User: What surface does this antibody Fv cover on its target, a bacterial mRNA interferase?

Target: MSLARGTVVLVDLEPTRGHEQQGTRPCVVVSDAAVNSNQRFPLIAVVPVTGTPAPGALYPALAPGASGLSKPSTALVDQVRSIDKQRIRRRYGQVSAAELEAIDNGLCLYLGLDPDP

Starting Fv: VH: EVQLVESGGGLVQPGGSLRLSCAASGFTFSDYVMNWVRQAPGKGLEWVGEIGGIAGVQTTHYAESVKGRFTISRDDSKNSLYLQMNSLKTEDTAVYYCARDNNYGPYESGSDNKKNPWGQGTTVTVSS VL: DIVMTQTPLSLSVTPGQPASISCKSSQSYVDDAIELKVNWVLQKPGQSPQRLIYETSNRDSGVPDRFSGSGSGTDFTLKISRVEAEDVGVYYCMQEHAGLTFGQGTKLEIK

Computed backbone of the complex, before any changes:
């Protein structure tokens, strides 16, 4: 079963260091579907989700509902992480197209890929 | 109708090995995380482990009591789940059930989520 | 690891009377943006387990409406509005967010 961009998954993030997000928690898949479906490629990129609100372009708001999230939540774009697919425990739903766009804009900002706003 | 039928149980000596099977029908087997659960005589239900298929990877997780001794596998083309048990101990004596986990995501909810996800069980006795 | 704790562990009920079983989890996932949901499973004497309630409050097909589930956070409840003789057995709460974890079970008997 492949994962599309914007899918919420439950991920075991341990071990971690410093200010890295810890624990088993929801994450948004942000790697391309072709990478995610390739059985010979063991990695997938995710953005962790927290139930704690935070302002800023690196912290897009995520609504509960179709995503499988239970409450208003926040994507932590500055915690984007490549993980082994074996760390994924569960799959939930999808964030909205607008929410995924906000995450993409945050990634571009954080990684310096698109300086135009 | 969702059906899960376990087989392969029997009497085995401590230190021995045994392989259990679970035949599944009535649902899209490859869409589900599958579990093994056991129940020792007179005791409650205990999770043994799981096997998924997310992103094309059959990832396994095990209860601490069975790590290194038990191996879960699946063959989606045969709708079959397996449990290889090695280095068996008397405390592994139990009825073993296969169980279907939740469906993947809200799009796949519907009538299948309202069906019993448990098999009938197969008995393993580890005794001298 | 999530621990599920049931109370009571044993319950004797006069036919036609209500019954209530409590389940408490060691964590809620509220601060992780996905709330814990629990299933309720009945094992009748000599039978395999059967699920009654999924995702805290949804009844499986064929489960009588006298069974209801509720709860949120760490506190969950199964209620039987009018206990019948066929309801005897052991009731387990369980979670399935990361592995399956079961409560100790509650034995329901008719007195």
């Amino acid at each position: 079963m492949s994962l599309a961009r914007g899918t919420v998954v439950l991920v075991d993030l341990e071990p971690t260091r410093g200010h890295e997000q810890q624990g088993t928690r929801p994450c948004v898949v942000v790697s391309d579907a072709a990478v995610n479906s390739n059985q010979r490629f063991p990695l997938i990129a995710v953005v962790p989700v927290t139930g704690t609100p935070a302002p800023g372009a690196l912290y897009p708001a995520l609504a509960p509902g179709a995503s499988g999230l239970s409450k208003p939540s926040t994507a932590l774009v500055d915690q984007v992480r490549s993980i082994d697919k074996q760390r994924i425990r569960r799959r939930y739903g999808q964030v909205s197209a607008a929410e995924l766009e906000a995450i993409d804009n945050g990634l571009c900002l954080y990684l310096g890929l698109d300086p135009d706003p | 109708e969702v059906q899960l039928v376990e087989s392969g149980g029997g009497l085995v000596q401590p230190g021995g090995s045994l392989r259990l099977s679970c035949a599944a029908s009535g649902f899209t087997f490859s869409d589900y995380v599958m579990n093994w659960v056991r129940q020792a005589p007179g005791k409650g239900l205990e999770w043994v482990g799981e096997i998924g298929g997310i992103a094309g990877v059959q990832t396994t997780h095990y209860a601490e009591s069975v790590k290194g001794r038990f191996t879960i596998s699946r063959d989606d083309s045969k709708n079959s789940l397996y449990l290889q048990m090695n280095s068996l101990k008397t405390e592994d004596t139990a009825v073993y059930y296969c169980a279907r986990d939740n469906n993947y995501g809200p799009y796949e909810s519907g009538s299948d989520n309202k069906k019993n996800p448990w098999g009938q069980g197969t008995t393993v006795t580890v005794s001298s | 690891d999530i621990v599920m704790t049931q109370t009571p562990l044993s319950l004797s009920v006069t036919p036609g009377q209500p019954a209530s079983i409590s389940c408490k989890s060691s964590q809620s996932y509220v601060d992780d943006a996905i709330e814990l949901k629990v299933n309720w499973v009945l094992q009748k004497p000599g039978q395999s387990p059967q699920r009654l309630i999924y995702e805290t409050s949804n009844r499986d097909s064929g489960v009588p409406d006298r069974f209801s589930g509720s709860g949120s956070g760490t506190d969950f409840t199964l209620k039987i509005s009018r206990v019948e003789a066929e309801d005897v057995g052991v009731y387990y709460c369980m979670q399935e967010h990361a592995g399956l974890t079961f409560g100790q079970g509650t034995k329901l008997e008719i007195k």

Advisor: It covers a positively charged strand carrying Arg89, Arg90 and Arg91, the adjoining Tyr92, the N-terminus at Met1 and the loop around Ser70. All structures and binding effects here are computed predictions, not laboratory measurements. Numbering runs sequentially along each chain. Binder residues are marked heavy or light, and unmarked ones are the target's.

User: Heavy Asp31 rests against Met1, and light Ala33 shares a backbone hydrogen bond with Ser70. What's the effect of heavy p.Asp31Met/light p.Ala33Ser on binding?

Advisor: Negative, by prediction. Both contacts persist, and light Ser33 adds hydrogen bonds to Ser73 and the Gly51 backbone, so the contacts don't explain the decline. The starting Fv remains the baseline.

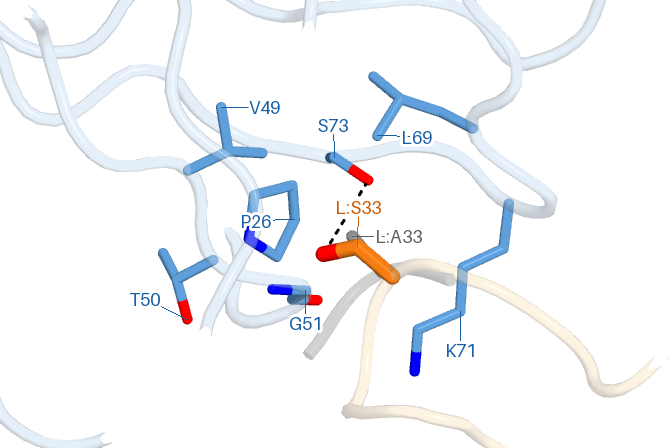
Light p.Ala33Ser near Gly51 and Ser73, with the old side chain gray, the new one orange and target residues blue. Throughout, dashed lines are the polar contacts of just the one model drawn; only those that persist from model to model count as bonds in the text.

User: Heavy Asp101 forms a salt bridge with Arg90, and light Asp32 grazes Arg25. Evaluate the effect of heavy p.Asp101Pro/light p.Asp32Ile on affinity.

Advisor: Predicted affinity decreases sharply, and the Fv cannot be placed reliably. Proline may distort CDR-H3, or isoleucine may suit its polar surroundings poorly.

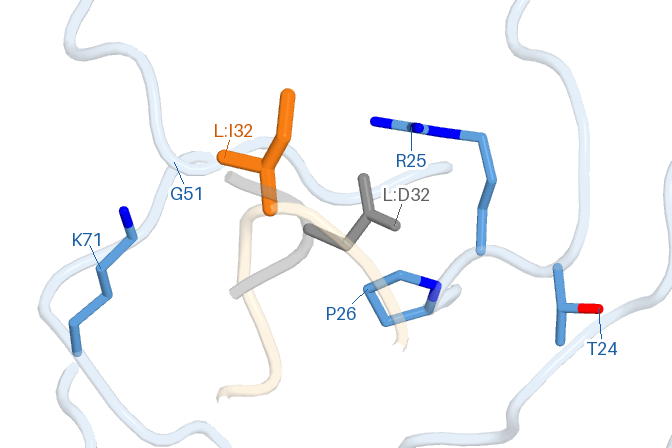
Light p.Asp32Ile near Thr24, Arg25 and Lys71.

User: Heavy Glu50 pairs with Arg89 and Arg90, and heavy Gly56 bonds backbone to backbone with Met1. Is heavy p.Glu50Leu/heavy p.Gly56Ser a gain-of-binding variant?

Advisor: No, it is predicted to lose binding heavily, and no dependable pose emerges. Leucine plausibly leaves two arginines without their counter-charge, though replacing glycine could also strain the loop.

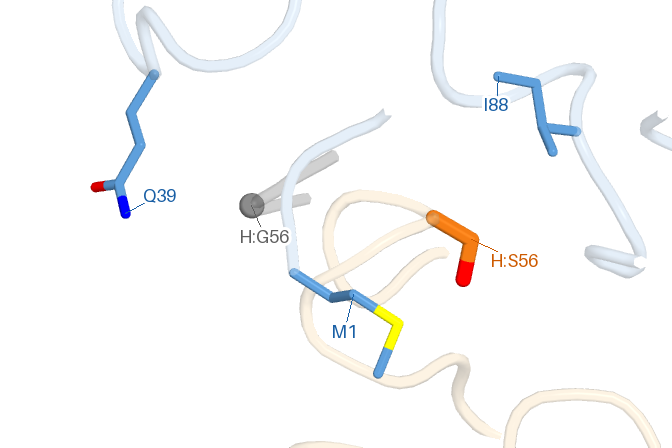
Heavy p.Gly56Ser overlaid on the baseline pose, near Met1, Gln39 and Ile88.

User: Back to heavy Asp31, against Met1, and light Asp32, just reaching Arg25. Would heavy p.Asp31Phe/light p.Asp32Tyr disrupt binding?

Advisor: Yes, modelled binding is severely disrupted, leaving the pose uncertain. Trading two small acids for aromatic rings may crowd the interface and reduce attraction to this basic surface.

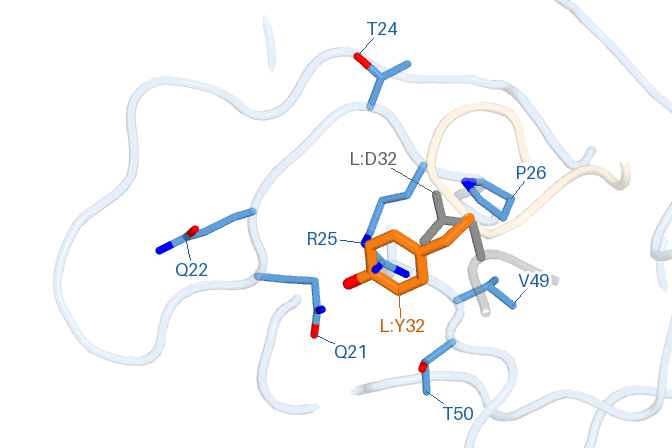
Light p.Asp32Tyr overlaid on the baseline pose, near Thr24, Arg25 and Thr50.

User: Met1 contacts heavy Asp31 and, faintly, heavy Gly53. Does heavy p.Asp31Leu/heavy p.Gly53Ile tend to improve or spoil binding?

Advisor: It tends to spoil it in the model. Heavy Leu31 only brushes Met1, heavy Ile53 finds no lasting partner, and heavy Ala55 and heavy Gly56 lose their backbone bonds to Met1. The added bulk may shift CDR-H2 off the N-terminus.

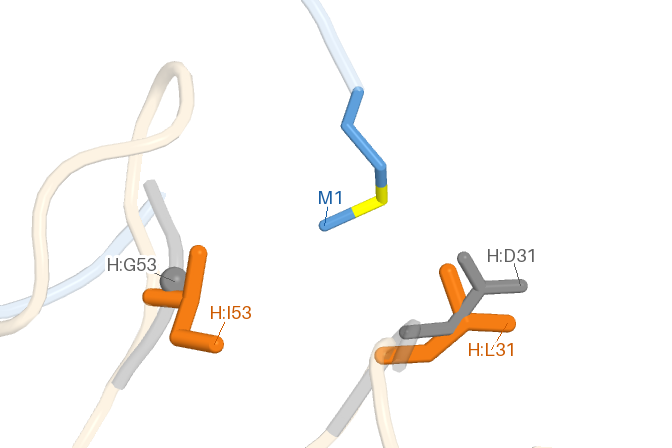
Heavy p.Asp31Leu/heavy p.Gly53Ile beside Met1.

User: Heavy Glu108 forms a salt bridge with Arg91, and light His97 hydrogen-bonds to Tyr92. What does heavy p.Glu108Met/light p.His97Leu do to binding?

Advisor: Neutral, as computed, so the baseline stands. Heavy Met108 lies against Tyr92 and light Leu97 against Leu10. Nonpolar contact perhaps offsets the lost polar bonds.

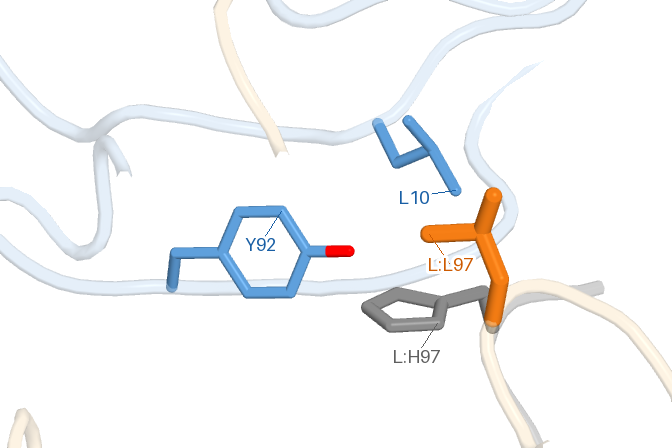
Light p.His97Leu near Leu10 and Tyr92.

User: Heavy Gly52 has no stable target contact, and light Gly99 skims Arg89 and Arg90. Evaluate the effect of heavy p.Gly52Ile/light p.Gly99Asn on affinity.

Advisor: Predicted affinity increases, and this becomes the baseline. Heavy Ile52 fits against Met1 and Arg89, while light Asn99 hydrogen-bonds to Arg89. Met1 gains a backbone bond with heavy Ser30 and loses one with heavy Gly56. Both side chains probably fill space that glycine leaves empty, though their contributions can't be separated.

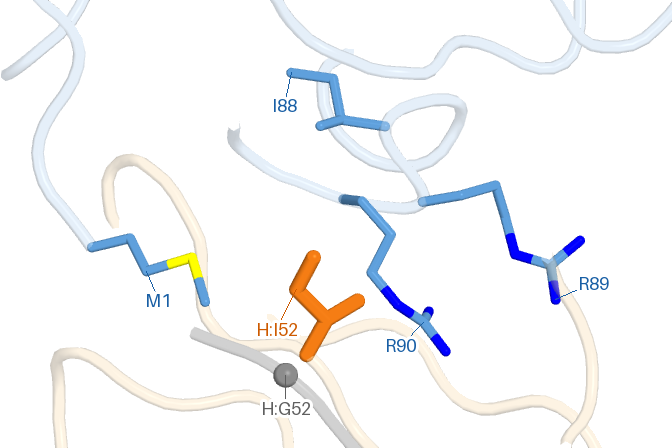
Heavy p.Gly52Ile near Met1, Ile88 and Arg89.

User: Now heavy Tyr107 hydrogen-bonds to Thr7 and leans on Arg91 and Tyr92, while light His97 meets Leu10. Should heavy p.Tyr107Ser/light p.His97Asn count as a gain-of-binding variant?

Advisor: No, predicted binding is about the same, and neither substitution is kept. Heavy Ser107 loses steady contact, and light Asn97 only grazes Leu10, Arg90 and Tyr92. The two rings seem dispensable in this baseline.

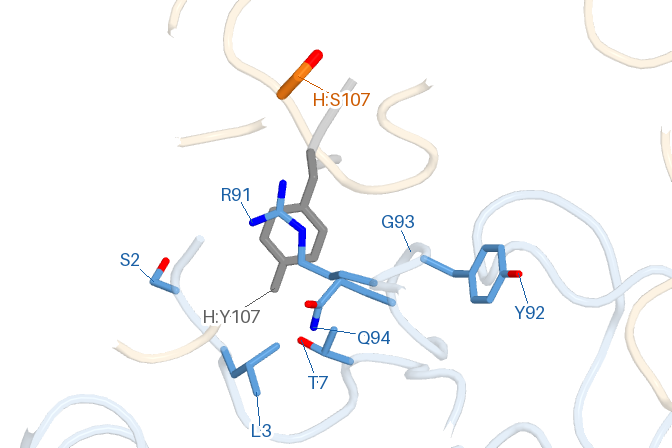
Heavy p.Tyr107Ser near Thr7, Arg91 and Tyr92.

User: Heavy Asp101 still pairs with Arg90, and heavy Gly105 brushes Ala66 and Gly93. Would heavy p.Asp101Gln/heavy p.Gly105Val disrupt binding?

Advisor: No, modelled binding looks undisturbed, and the baseline stays. Heavy Gln101 hardly reaches Arg90, and heavy Val105 skims Arg91. This salt bridge appears optional, perhaps because heavy Glu50 also balances Arg90.

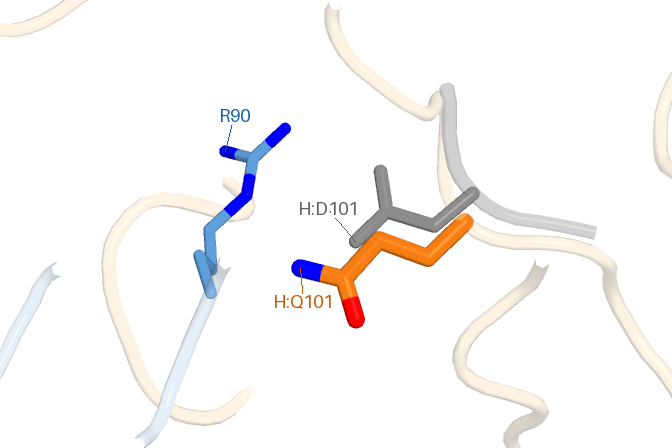
Heavy p.Asp101Gln beside Arg90.

User: Heavy Ile52 sits against Met1 and Arg89, and light His97 against Leu10. Does heavy p.Ile52Asp/light p.His97Gly tend to improve or spoil binding?

Advisor: It is predicted to spoil it badly. Heavy Asp52 gains a salt bridge with Arg91, but light Gly97 makes only marginal contacts, and heavy Ser30 and heavy Gly53 lose their backbone bonds to Met1. A charge probably fits poorly beside methionine, and glycine may loosen CDR-L3.

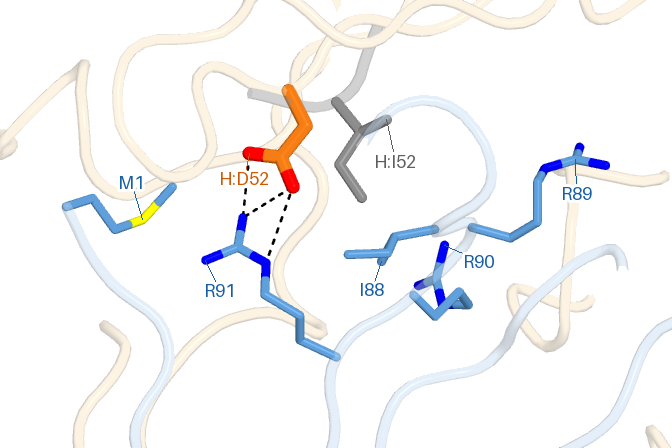
Heavy p.Ile52Asp near Met1, Arg89 and Arg91.

User: Light Asp31 just reaches Gly51 and Lys71, and light Ala98 grazes Arg89. How does light p.Asp31Ser/light p.Ala98Tyr affect binding?

Advisor: Positively, by prediction, and both substitutions join the baseline. Light Tyr98 lies against Thr24 and Arg89 and hydrogen-bonds to the latter. Light Ser31 brushes Leu10 and Thr24 through Pro26, while light Asp32 gains a hydrogen bond to Thr50. Tyrosine likely suits arginine by offering both a flat ring and a hydroxyl, and serine may help CDR-L1 settle.

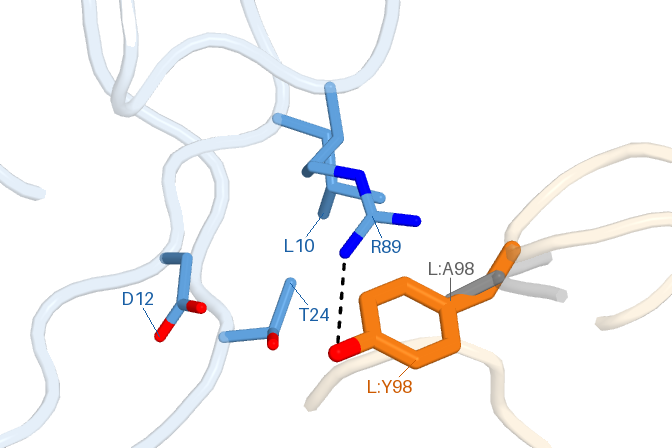
Light p.Ala98Tyr near Asp12, Thr24 and Arg89.

User: Heavy Tyr107 now hydrogen-bonds to Thr7 and the Ala4 backbone and contacts Arg91 and Gln94. Light Ser31 skims Leu10 and Thr24 through Pro26. Evaluate the effect of heavy p.Tyr107Phe/light p.Ser31Gln on affinity.

Advisor: Computed affinity decreases. Heavy Phe107 has no steady partner. Light Gln31 lies along Thr24 through Pro26 and bonds to the Thr24 backbone, while light Tyr98 loses its Thr24 contact. The missing hydroxyl may matter, but an earlier baseline tolerates heavy Ser107, so crowding by glutamine is also plausible.

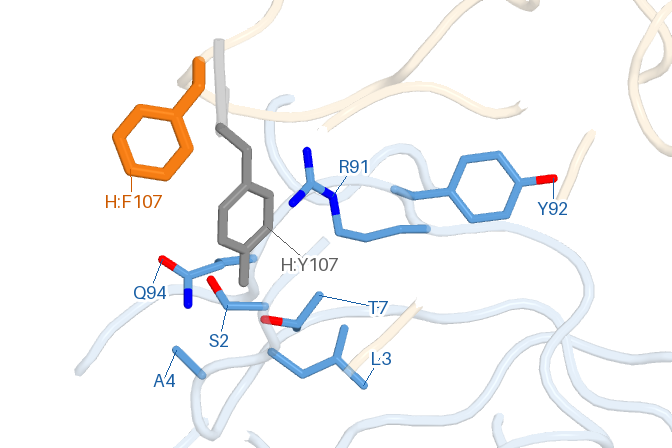
Heavy p.Tyr107Phe near Ala4, Thr7 and Arg91.

User: Heavy Ile52 rests on Met1, and light Asn99 hydrogen-bonds to Arg89. Is heavy p.Ile52Leu/light p.Asn99Gln a gain-of-binding variant?

Advisor: No, it is expected to lose binding. Heavy Leu52 contacts Arg89 instead of Met1, and light Gln99 only brushes Arg89 and Arg90. Both substitutions preserve chemical character, which suggests that branching or length matters at one or both sites.

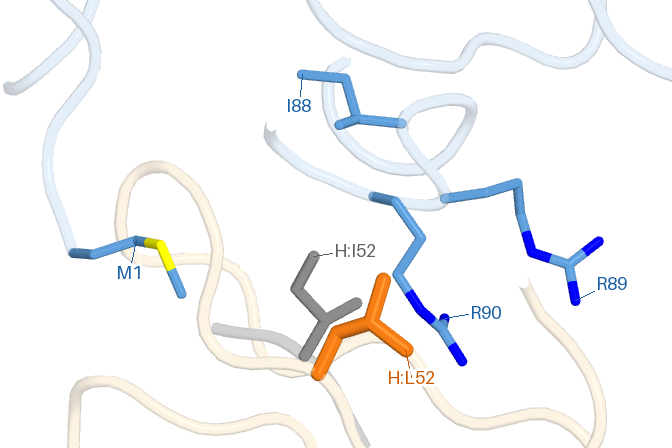
Heavy p.Ile52Leu near Met1 and Arg89.

User: Heavy Ser30 shares a backbone bond with Met1, and heavy Asn103 grazes Arg91. Would heavy p.Ser30Asn/heavy p.Asn103Tyr disrupt binding?

Advisor: No, predicted binding looks undisturbed, and the baseline holds. Heavy Asn30 keeps the backbone bond, and heavy Tyr103 presses against Arg91 and hydrogen-bonds to it. However, heavy Tyr107 loses its bonds to Ala4 and Thr7, so gains and losses may cancel.

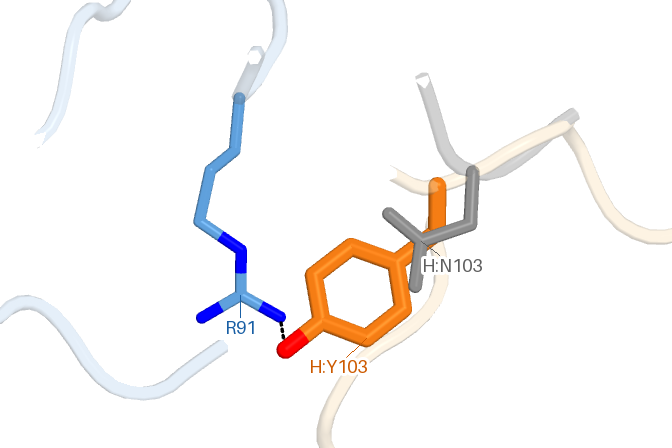
Heavy p.Asn103Tyr beside Arg91.

User: Heavy Ala55 touches Ser37, and heavy Asp101 retains its salt bridge with Arg90. Does heavy p.Ala55Ser/heavy p.Asp101Asn tend to improve or spoil binding?

Advisor: It tends to improve it in the model, and both substitutions are kept. Heavy Ser55 stays against Ser37, hydrogen-bonds to the Asn36 backbone and pairs its own backbone with Met1's. Heavy Asn101 only skims Arg90, which gains bonds to the backbones of light His97 and light Asn99. These may compensate for the salt bridge while serine adds a polar anchor, but neither substitution can be credited alone.

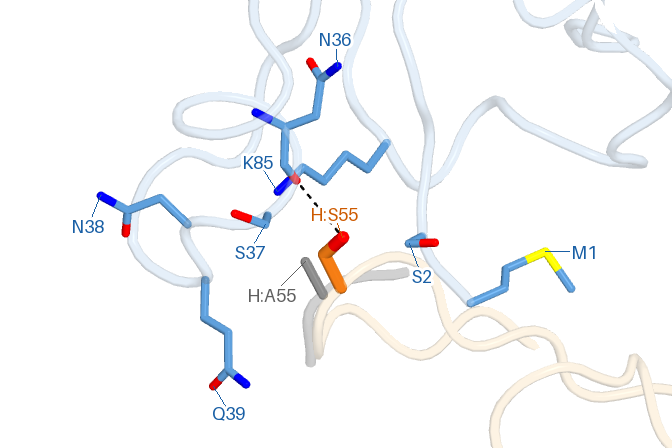
Heavy p.Ala55Ser near Met1, Asn36 and Ser37.

User: Which design ranks highest overall?

Advisor: This last baseline, predicted to be far better than the start. It carries heavy p.Gly52Ile/p.Ala55Ser/p.Asp101Asn and light p.Asp31Ser/p.Ala98Tyr/p.Gly99Asn, and its interface is modelled confidently.

Sequence: VH: EVQLVESGGGLVQPGGSLRLSCAASGFTFSDYVMNWVRQAPGKGLEWVGEIIGISGVQTTHYAESVKGRFTISRDDSKNSLYLQMNSLKTEDTAVYYCARNNNYGPYESGSDNKKNPWGQGTTVTVSS VL: DIVMTQTPLSLSVTPGQPASISCKSSQSYVSDAIELKVNWVLQKPGQSPQRLIYETSNRDSGVPDRFSGSGSGTDFTLKISRVEAEDVGVYYCMQEHYNLTFGQGTKLEIK

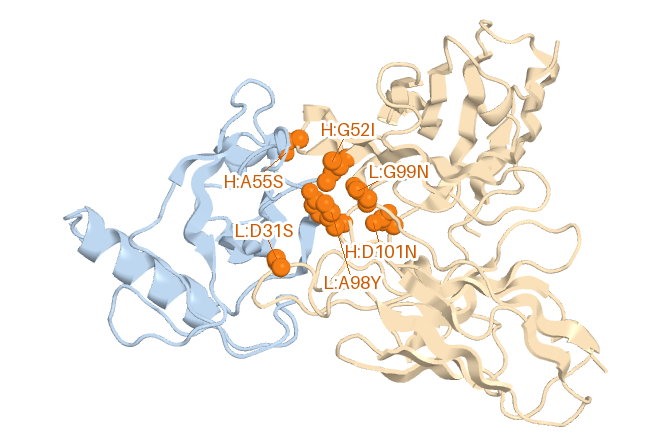
The whole complex, with the target pale blue, the binder pale orange and the substituted side chains as orange spheres.

User: What does this target want from a binder?

Advisor: The predictions favor surrounding Arg89 and Arg90 with an acid at heavy position 50, tyrosine at light 98 and a short amide at light 99. A second acid at heavy 101 appears unnecessary. Around Met1, they favor isoleucine at heavy 52, glycine at heavy 53 and serine at heavy 55, combining hydrophobic fit with backbone hydrogen bonds. In CDR-L1, small polar residues at light 31 and 32 meet Thr24 and Thr50, while light Ile34 covers Pro26 and Tyr92.

Because the substitutions come in pairs, individual preferences remain inferences. The predictions disfavor variants with large hydrophobic residues at heavy 31, heavy 53 or light 32, proline at heavy 101, leucine at heavy 50 or aspartate at heavy 52. Even leucine at heavy 52 with glutamine at light 99 ranks lower, so side-chain shape seems to count alongside chemistry.